# Minibinder mutations against an archaeal putative adenylate kinase

The target is a putative adenylate kinase from Archaea.

Target sequence: MEERYVLAVSGTPGTGKTTVCDVLEALGWKVLSLEDLASEHGCLEEVDANDGAAPIDIHRLAEAWEAPKNGRHVVDGHLAHFLDVDGVVLLRCPPTSLRERLQQRGYSEAKIRANVEWEMTSGHWAELLEFEIDLPIIEFNTASMSIEALAEAIVAWCNDGLPSVELIHQASEAIDWLGESLN

Starting binder sequence: MKVNFNGLEFESKKDLLKFRKALQAIVSSDTREEREKHLEEFKEILPENKDAHDYLQKIVDLFSQ

Modelled complex:
Amino acid sequence: MEERYVLAVSGTPGTGKTTVCDVLEALGWKVLSLEDLASEHGCLEEVDANDGAAPIDIHRLAEAWEAPKNGRHVVDGHLAHFLDVDGVVLLRCPPTSLRERLQQRGYSEAKIRANVEWEMTSGHWAELLEFEIDLPIIEFNTASMSIEALAEAIVAWCNDGLPSVELIHQASEAIDWLGESLN
Amino acid sequence: MKVNFNGLEFESKKDLLKFRKALQAIVSSDTREEREKHLEEFKEILPENKDAHDYLQKIVDLFSQ
């Protein structure tokens, strides 16, 4: 308990970010919502009259936000990997499972398609590489293990000191959904 | 510096990101004609990466069935 950790829990909507964070909260972690942080720091962009959503100015938020100095925290949000965190928990979900989960959430077909295509084409790894987010990263397929096992693995990763390799090597081991479909 | 992604090797991170952009365009397209256009554009961008060409061709075929 003496070690401080601030983790981003990131991934496409529907991969299980909030569910994992709820389990960690039950274990004594503090959960920070990316949307709440953006609202608190005035980092919600203008809502277009036809858009209905306020996008997050994530780069301004990353500059303004000061990570907690003590305790164990997770930031729950699909852009949390841009923040000043110690490590990134990246949740992945098979595209077919993701489609089902987003349908159950009542997302429009256009929104489902956009998110499934993002996940299918490894969108989060592309962001990590493009923006050179060279932090410890741990990747999980949330369809292949229980939420309790995910939370335990995250805690063990912290207890081991966030073991990692450099970003390019981590990306070379990333889940490739399309490659699996081709074989 | 060389990078590996999706079982493919690229000469740089910049080349990998060009590949991923082409892959996203192919997956997002609605017709074979659109997908093939994106593949041909990618072949002009990275003409020597034959493994990446073959990968993208397989994706075009998969999504055009």

All structures and binding outcomes here are computed predictions, with no experimental measurement behind them.

## Mutant 1

Binder Val3, in the first strand, rests against target Ile168. What does Val3 to Ala do?

Result: Predicted binding is reduced, so the starting design remains the baseline. Alanine hardly reaches Ile168, and binder Phe5 loses target Trp125. The larger valine probably helps seat this strand.

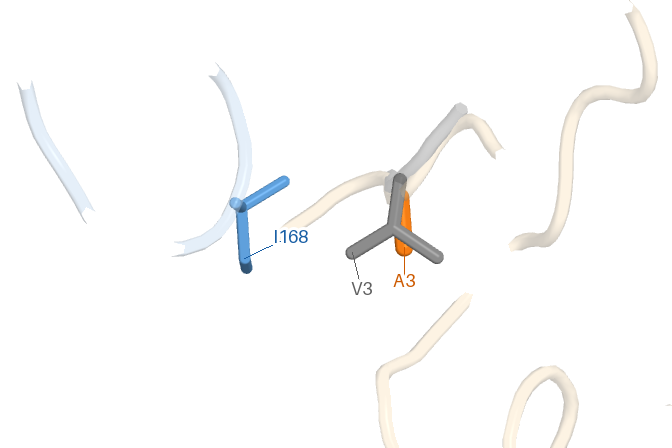
Val3 to Ala beside target Ile168, with the old side chain gray, the new one orange and the target blue. Only one of the repeated predictions is pictured each time, with dashes for its possible hydrogen bonds; some don't hold up in repeat predictions, and the text doesn't count them.

## Mutant 2

Binder Asn6, in a loop, touches target Asp176, while Phe63, in the binder's third helix, lies against target Met120 and Leu178. What follows from Asn6 to Gly with Phe63 to Leu?

Result: The pair is expected to reduce affinity. Gly6 only grazes Asp176, and Leu63 keeps no stable target contact. Lost packing is the likely cause, though either mutation could be responsible.

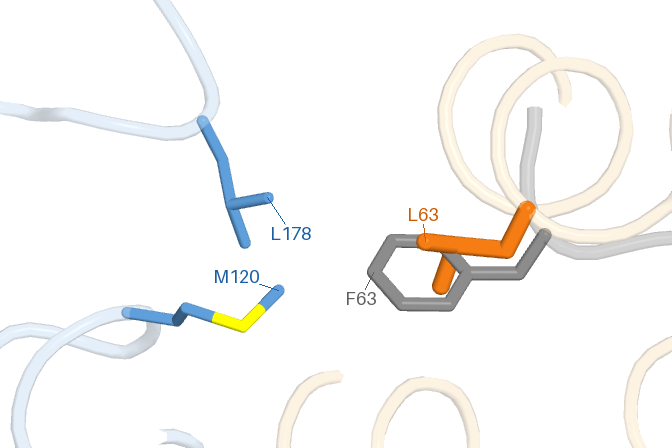
Phe63 to Leu, with target Met120 and Leu178.

## Mutant 3

Val27, in the binder's first helix, contacts target Glu117 and Thr121, and binder loop residue Asp30 forms a salt bridge with target Arg113. How does Val27 to Ile with Asp30 to Gly fare?

Result: Predicted binding is reduced. Ile27 contacts target Glu117, Met120 and Leu178, but the salt bridge disappears, as does the hydrogen bond from binder Ser28 to Glu117. These polar losses may outweigh the new packing.

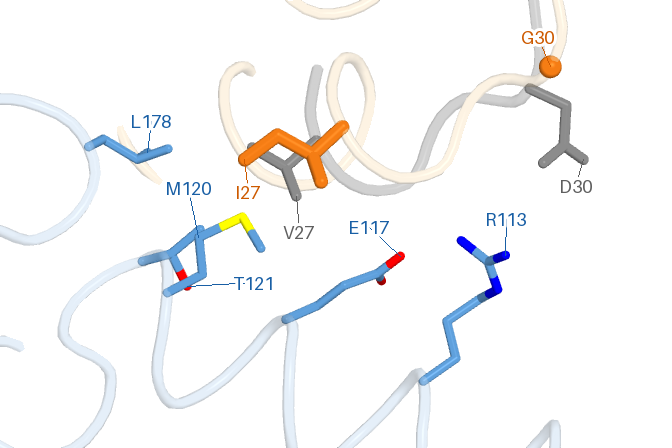
Val27 to Ile and Asp30 to Gly, with target Arg113, Glu117, Met120, Thr121 and Leu178.

## Mutant 4

Leu23, in the binder's first helix, sits against target Thr121 and Leu178. What is the effect of Leu23 to Gln?

Result: A large drop in affinity is predicted. Glutamine touches the same residues, which suggests that the trouble is chemical: a polar amide is costly to bury beside a leucine. Binder Ser28 also loses its hydrogen bond to target Glu117.

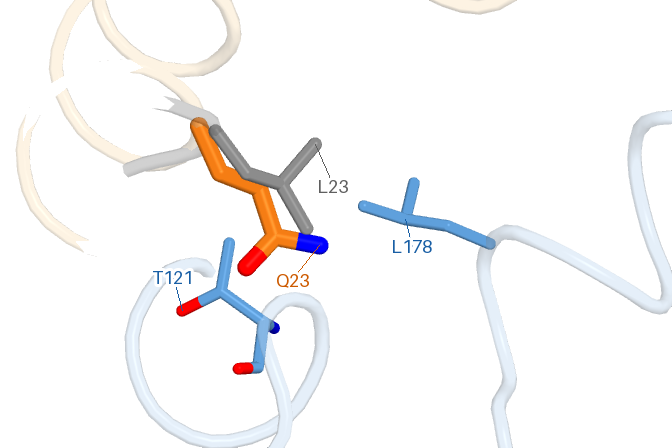
Leu23 to Gln, with target Thr121 and Leu178.

## Mutant 5

Binder loop residue Asn6 lies against target Asp176. What does Asn6 to Phe do?

Result: Predicted binding is improved, and this mutant becomes the baseline. The ring settles against target Thr121 and Ser122, probably covering more surface than asparagine can. Even polar residues offer carbon atoms for such packing.

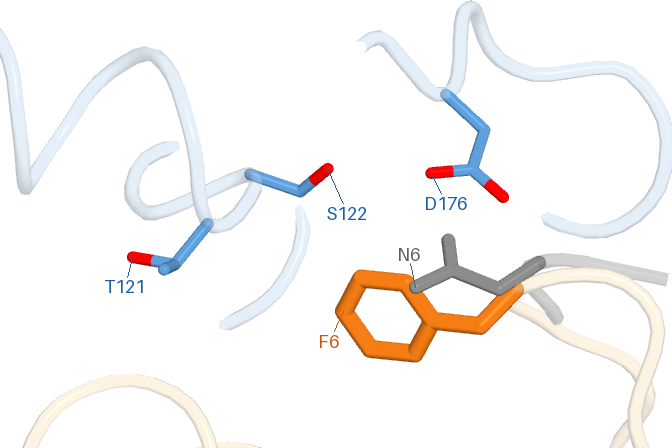
Asn6 to Phe, with target Thr121, Ser122 and Asp176.

## Mutant 6

Binder strand residue Asn4 skims target Ala171 and Ser172, and Leu17, in the binder's first helix, contacts target Ala126 and Glu130. What comes of Asn4 to Ile with Leu17 to Arg?

Result: Together they are expected to reduce affinity. Arg17 forms a salt bridge with Glu130, while Ile4 only brushes target Leu129. The binder strand trades contacts, with Val3 leaving target Ile168 and Phe5 exchanging target Ala171 and Ala174 for Ala126 and Leu129. This rearrangement may cost more than the salt bridge provides.

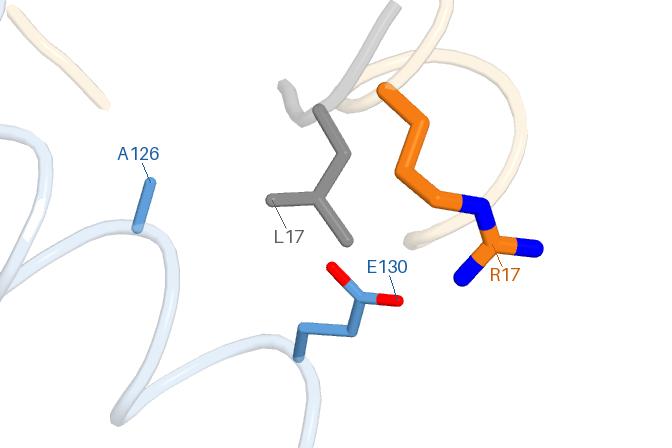
Leu17 to Arg, with target Ala126 and Glu130.

## Mutant 7

Arg20, in the binder's first helix, lies against target Trp118 and Ala126 and hydrogen-bonds to the backbone and side chain of target Thr121. How does Arg20 to Ser compare?

Result: Predicted binding is essentially unchanged, and the baseline keeps arginine. Serine retains only a faint contact with Ala126. Binder Gln24 now touches Thr121 and may compensate, but the contacts do not fully explain this tolerance.

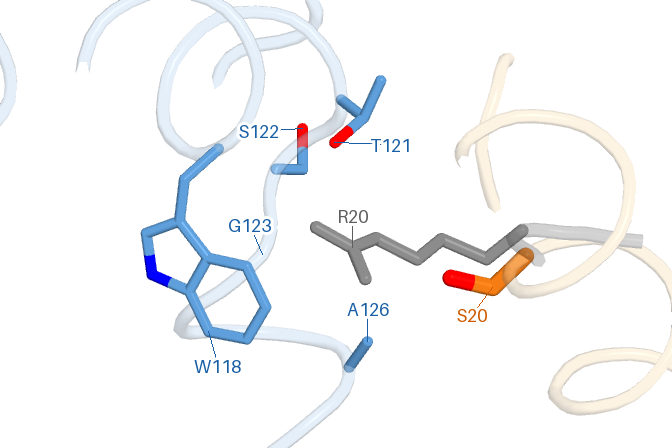
Arg20 to Ser, with target Trp118, Thr121 and Ala126 among the residues shown.

## Mutant 8

Binder loop residue Ser29 scarcely reaches target Arg113, and Lys58, in the binder's third helix, rests on target Leu182. What happens with Ser29 to Ala and Lys58 to Arg?

Result: Expected affinity stays about the same, and neither mutation is kept. Ala29 remains peripheral. Arg58 preserves the Leu182 packing and adds a hydrogen bond to its backbone, which may be worth little so near the target's chain end.

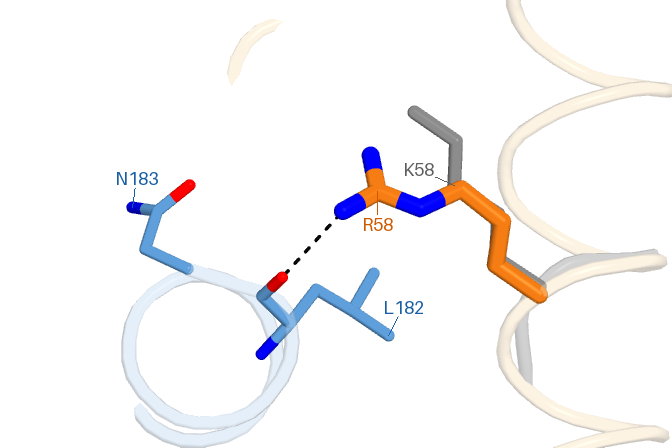
Lys58 to Arg, with target Leu182 and Asn183.

## Mutant 9

In the baseline, binder Val27 contacts target Glu117, Met120 and Thr121. What does Val27 to Ala do?

Result: The mutation is expected to reduce affinity. Alanine makes only glancing contacts, and the hydrogen bonds from binder Ser28 to target Glu117 and from binder Tyr55 to target Asp176 disappear. A methyl group seems too small to fill this site.

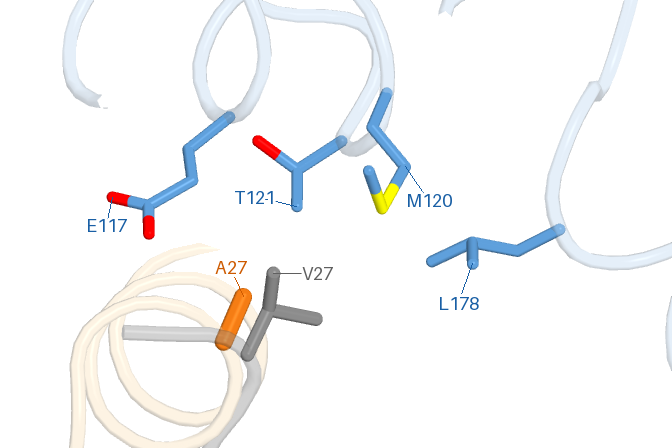
Val27 to Ala, with target Glu117, Met120, Thr121 and Leu178.

## Mutant 10

Tyr55, in the binder's third helix, hydrogen-bonds to target Asp176 and touches target Leu182. What follows from Tyr55 to Lys?

Result: Predicted binding is about level, so tyrosine stays. Lysine forms a salt bridge with Asp176 and still touches Leu182, plausibly covering both roles, although binder Ile59 loses target Leu178.

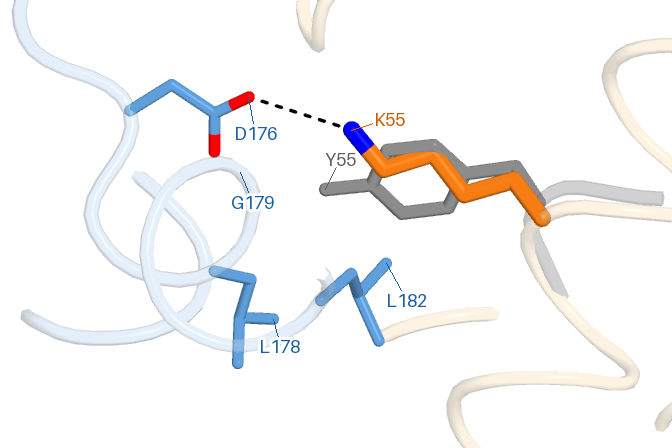
Tyr55 to Lys, with target Asp176, Leu178, Gly179 and Leu182.

## Mutant 11

Binder Lys58 lies against target Leu182. How does Lys58 to Trp fare?

Result: Predicted binding is greatly reduced. Tryptophan touches Leu182, but neighboring binder Ile59 no longer does. The rigid ring may disrupt packing that flexible lysine and arginine allow, though this hardly accounts for the size of the drop.

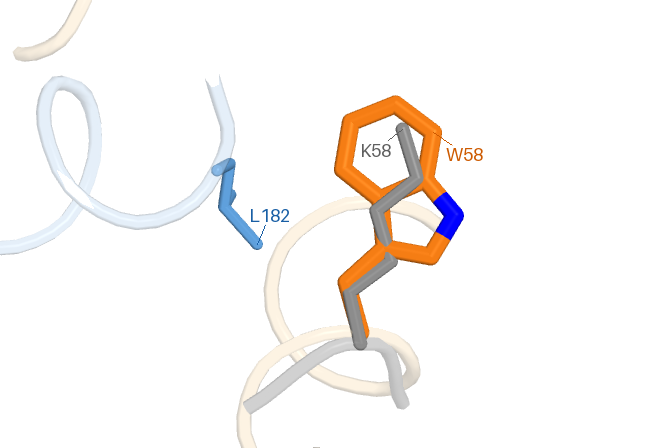
Lys58 to Trp beside target Leu182.

## Mutant 12

Binder Leu23 and Phe63 both contact target Leu178, and touch target Thr121 and Met120, respectively. What is the effect of Leu23 to Glu with Phe63 to His?

Result: Expected affinity falls sharply, and the binder cannot be placed reliably on the target. Adding a charge and a polar ring probably disrupts this hydrophobic cluster, but their separate contributions are unknown.

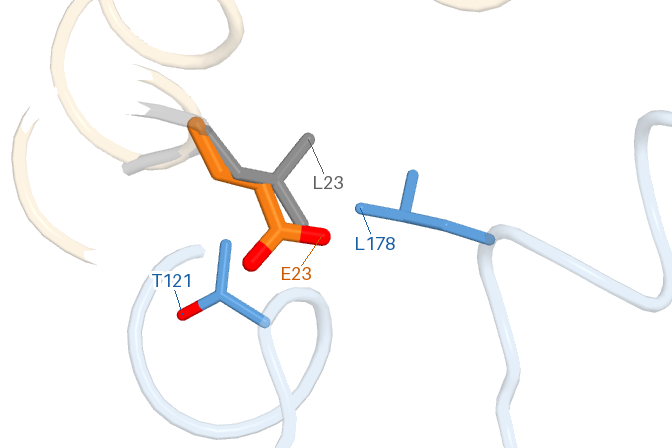
Leu23 to Glu, with target Thr121 and Leu178.

## Mutant 13

Lys13, in the binder's first helix, touches target Leu129, hydrogen-bonds to its backbone and forms a salt bridge with target Glu132. What does Lys13 to Met do?

Result: Little change in binding is predicted, and lysine is retained. Methionine keeps only the Leu129 packing, which suggests that the polar contacts add little, perhaps because water competes for them.

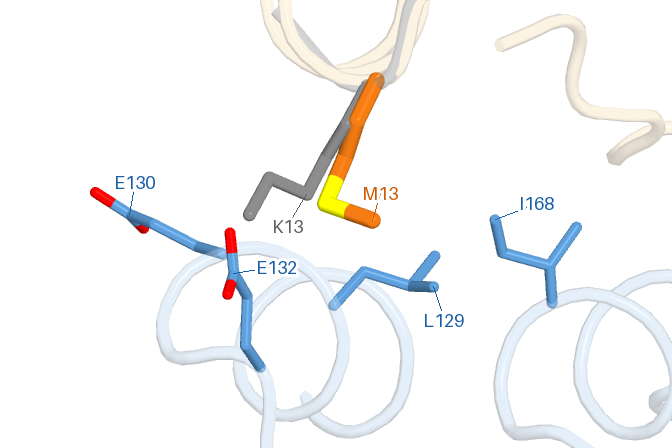
Lys13 to Met, with target Leu129, Glu130, Glu132 and Ile168.

## Mutant 14

Binder Met1, at the chain's start, grazes target Ile168, while binder strand residue Phe5 contacts target Ser122, Trp125, Ala171 and Ala174. What comes of Met1 to Gln with Phe5 to Leu?

Result: The pair is expected to enhance affinity, and both mutations enter the baseline. Gln1 remains marginal, and Leu5 keeps Trp125 and Ala171. Binder Asn4 and Leu16 gain contacts with target Ser172 and Leu129, respectively, while binder Lys13 shifts to target Glu130. The smaller leucine may let its neighbors settle closer, but neither mutation is tested alone.

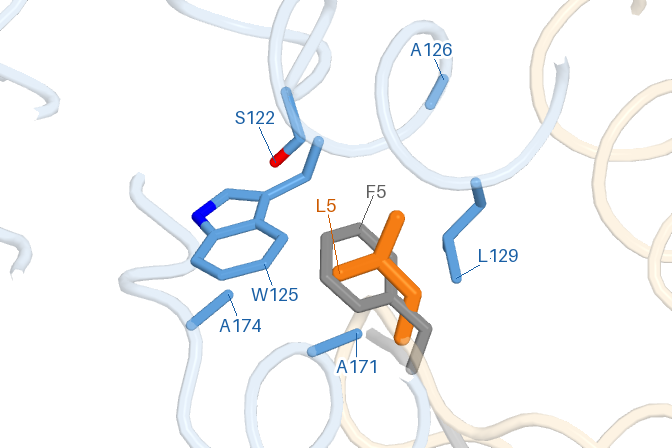
Phe5 to Leu, with target Ser122, Trp125, Ala126, Leu129, Ala171 and Ala174.

## Mutant 15

Binder Leu23 contacts target Thr121 and Leu178. Further along the same helix, Ser28 hydrogen-bonds to target Glu117 and, through its own backbone, to target Arg113. How does Leu23 to Met with Ser28 to Lys compare?

Result: Predicted binding is strongly reduced. Met23 keeps the same partners, but Lys28 loses both hydrogen bonds and only brushes Glu117, and binder Phe6 loses Thr121. The missing bonds, a poorer methionine fit, or both could be responsible.

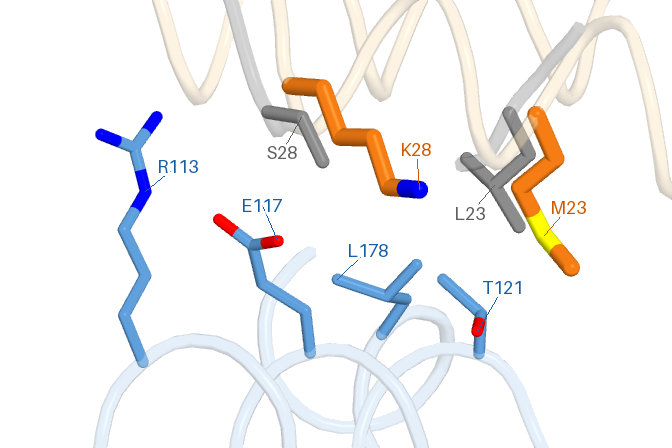
Leu23 to Met and Ser28 to Lys, with target Arg113, Glu117, Thr121 and Leu178.

## Mutant 16

Binder Leu17 touches target Glu130, and binder Leu23 rests on target Thr121 and Leu178. What happens with Leu17 to Gln and Leu23 to Lys?

Result: This combination is expected to reduce affinity severely, and no dependable bound structure emerges. A charge beside Leu178 is a likely cause, consistent with the other polar replacements of Leu23, although Gln17 may contribute.

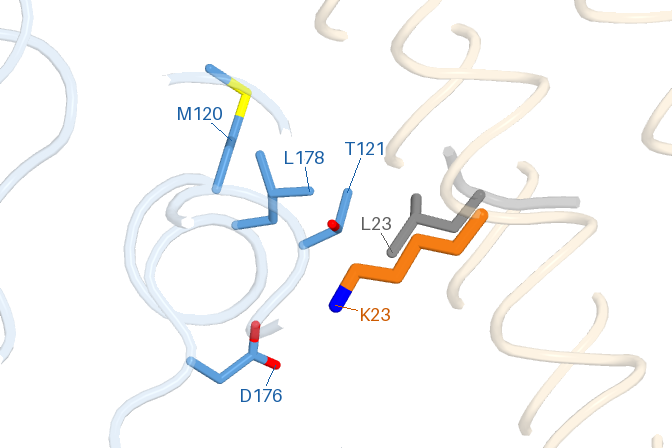
Leu23 to Lys, with target Met120, Thr121, Asp176 and Leu178.

## What this target wants from a binder

The best design is mutant 14, which carries Met1 to Gln, Phe5 to Leu and Asn6 to Phe. Its interface is modelled with confidence, and its predicted binding is improved over the start.

Final binder sequence: QKVNLFGLEFESKKDLLKFRKALQAIVSSDTREEREKHLEEFKEILPENKDAHDYLQKIVDLFSQ

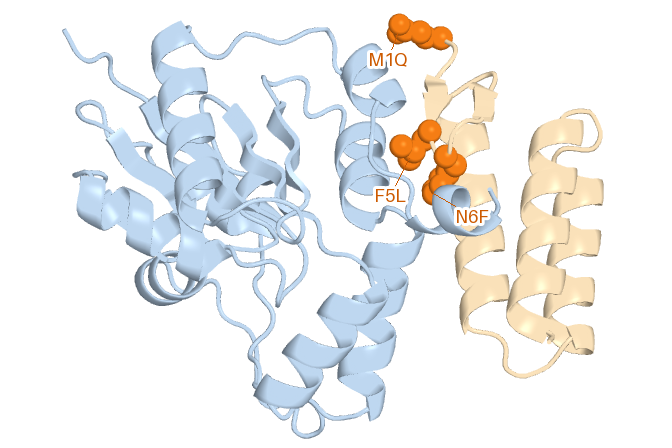
The final complex, with the target pale blue, the binder pale orange and the side chains that differ from the start as orange spheres.

The predictions favor hydrophobic packing around target Met120, Thr121 and Leu178. Binder Leu23 appears central, since every mutant replacing it fares far worse, although only glutamine is tested alone. Valine is preferred at binder position 27, and paired mutations suggest keeping Phe63.

Near the binder's start, the predictions favor valine over alanine at position 3 and an aromatic ring at position 6, against target Thr121 and Ser122. Leu5, beside target Trp125, is favored in combination with Gln1.

Among polar contacts, those from binder Ser28 and Asp30 to target Glu117 and Arg113 seem worth preserving, though the evidence comes from paired mutations. Other binder positions are more forgiving: 13 accepts methionine, 20 accepts serine, and 55 accepts lysine as a partner for target Asp176. Position 58 suits a long, flexible lysine or arginine.

The predictions argue against polar or charged side chains at binder position 23, alanine at 3 or 27, and tryptophan at 58.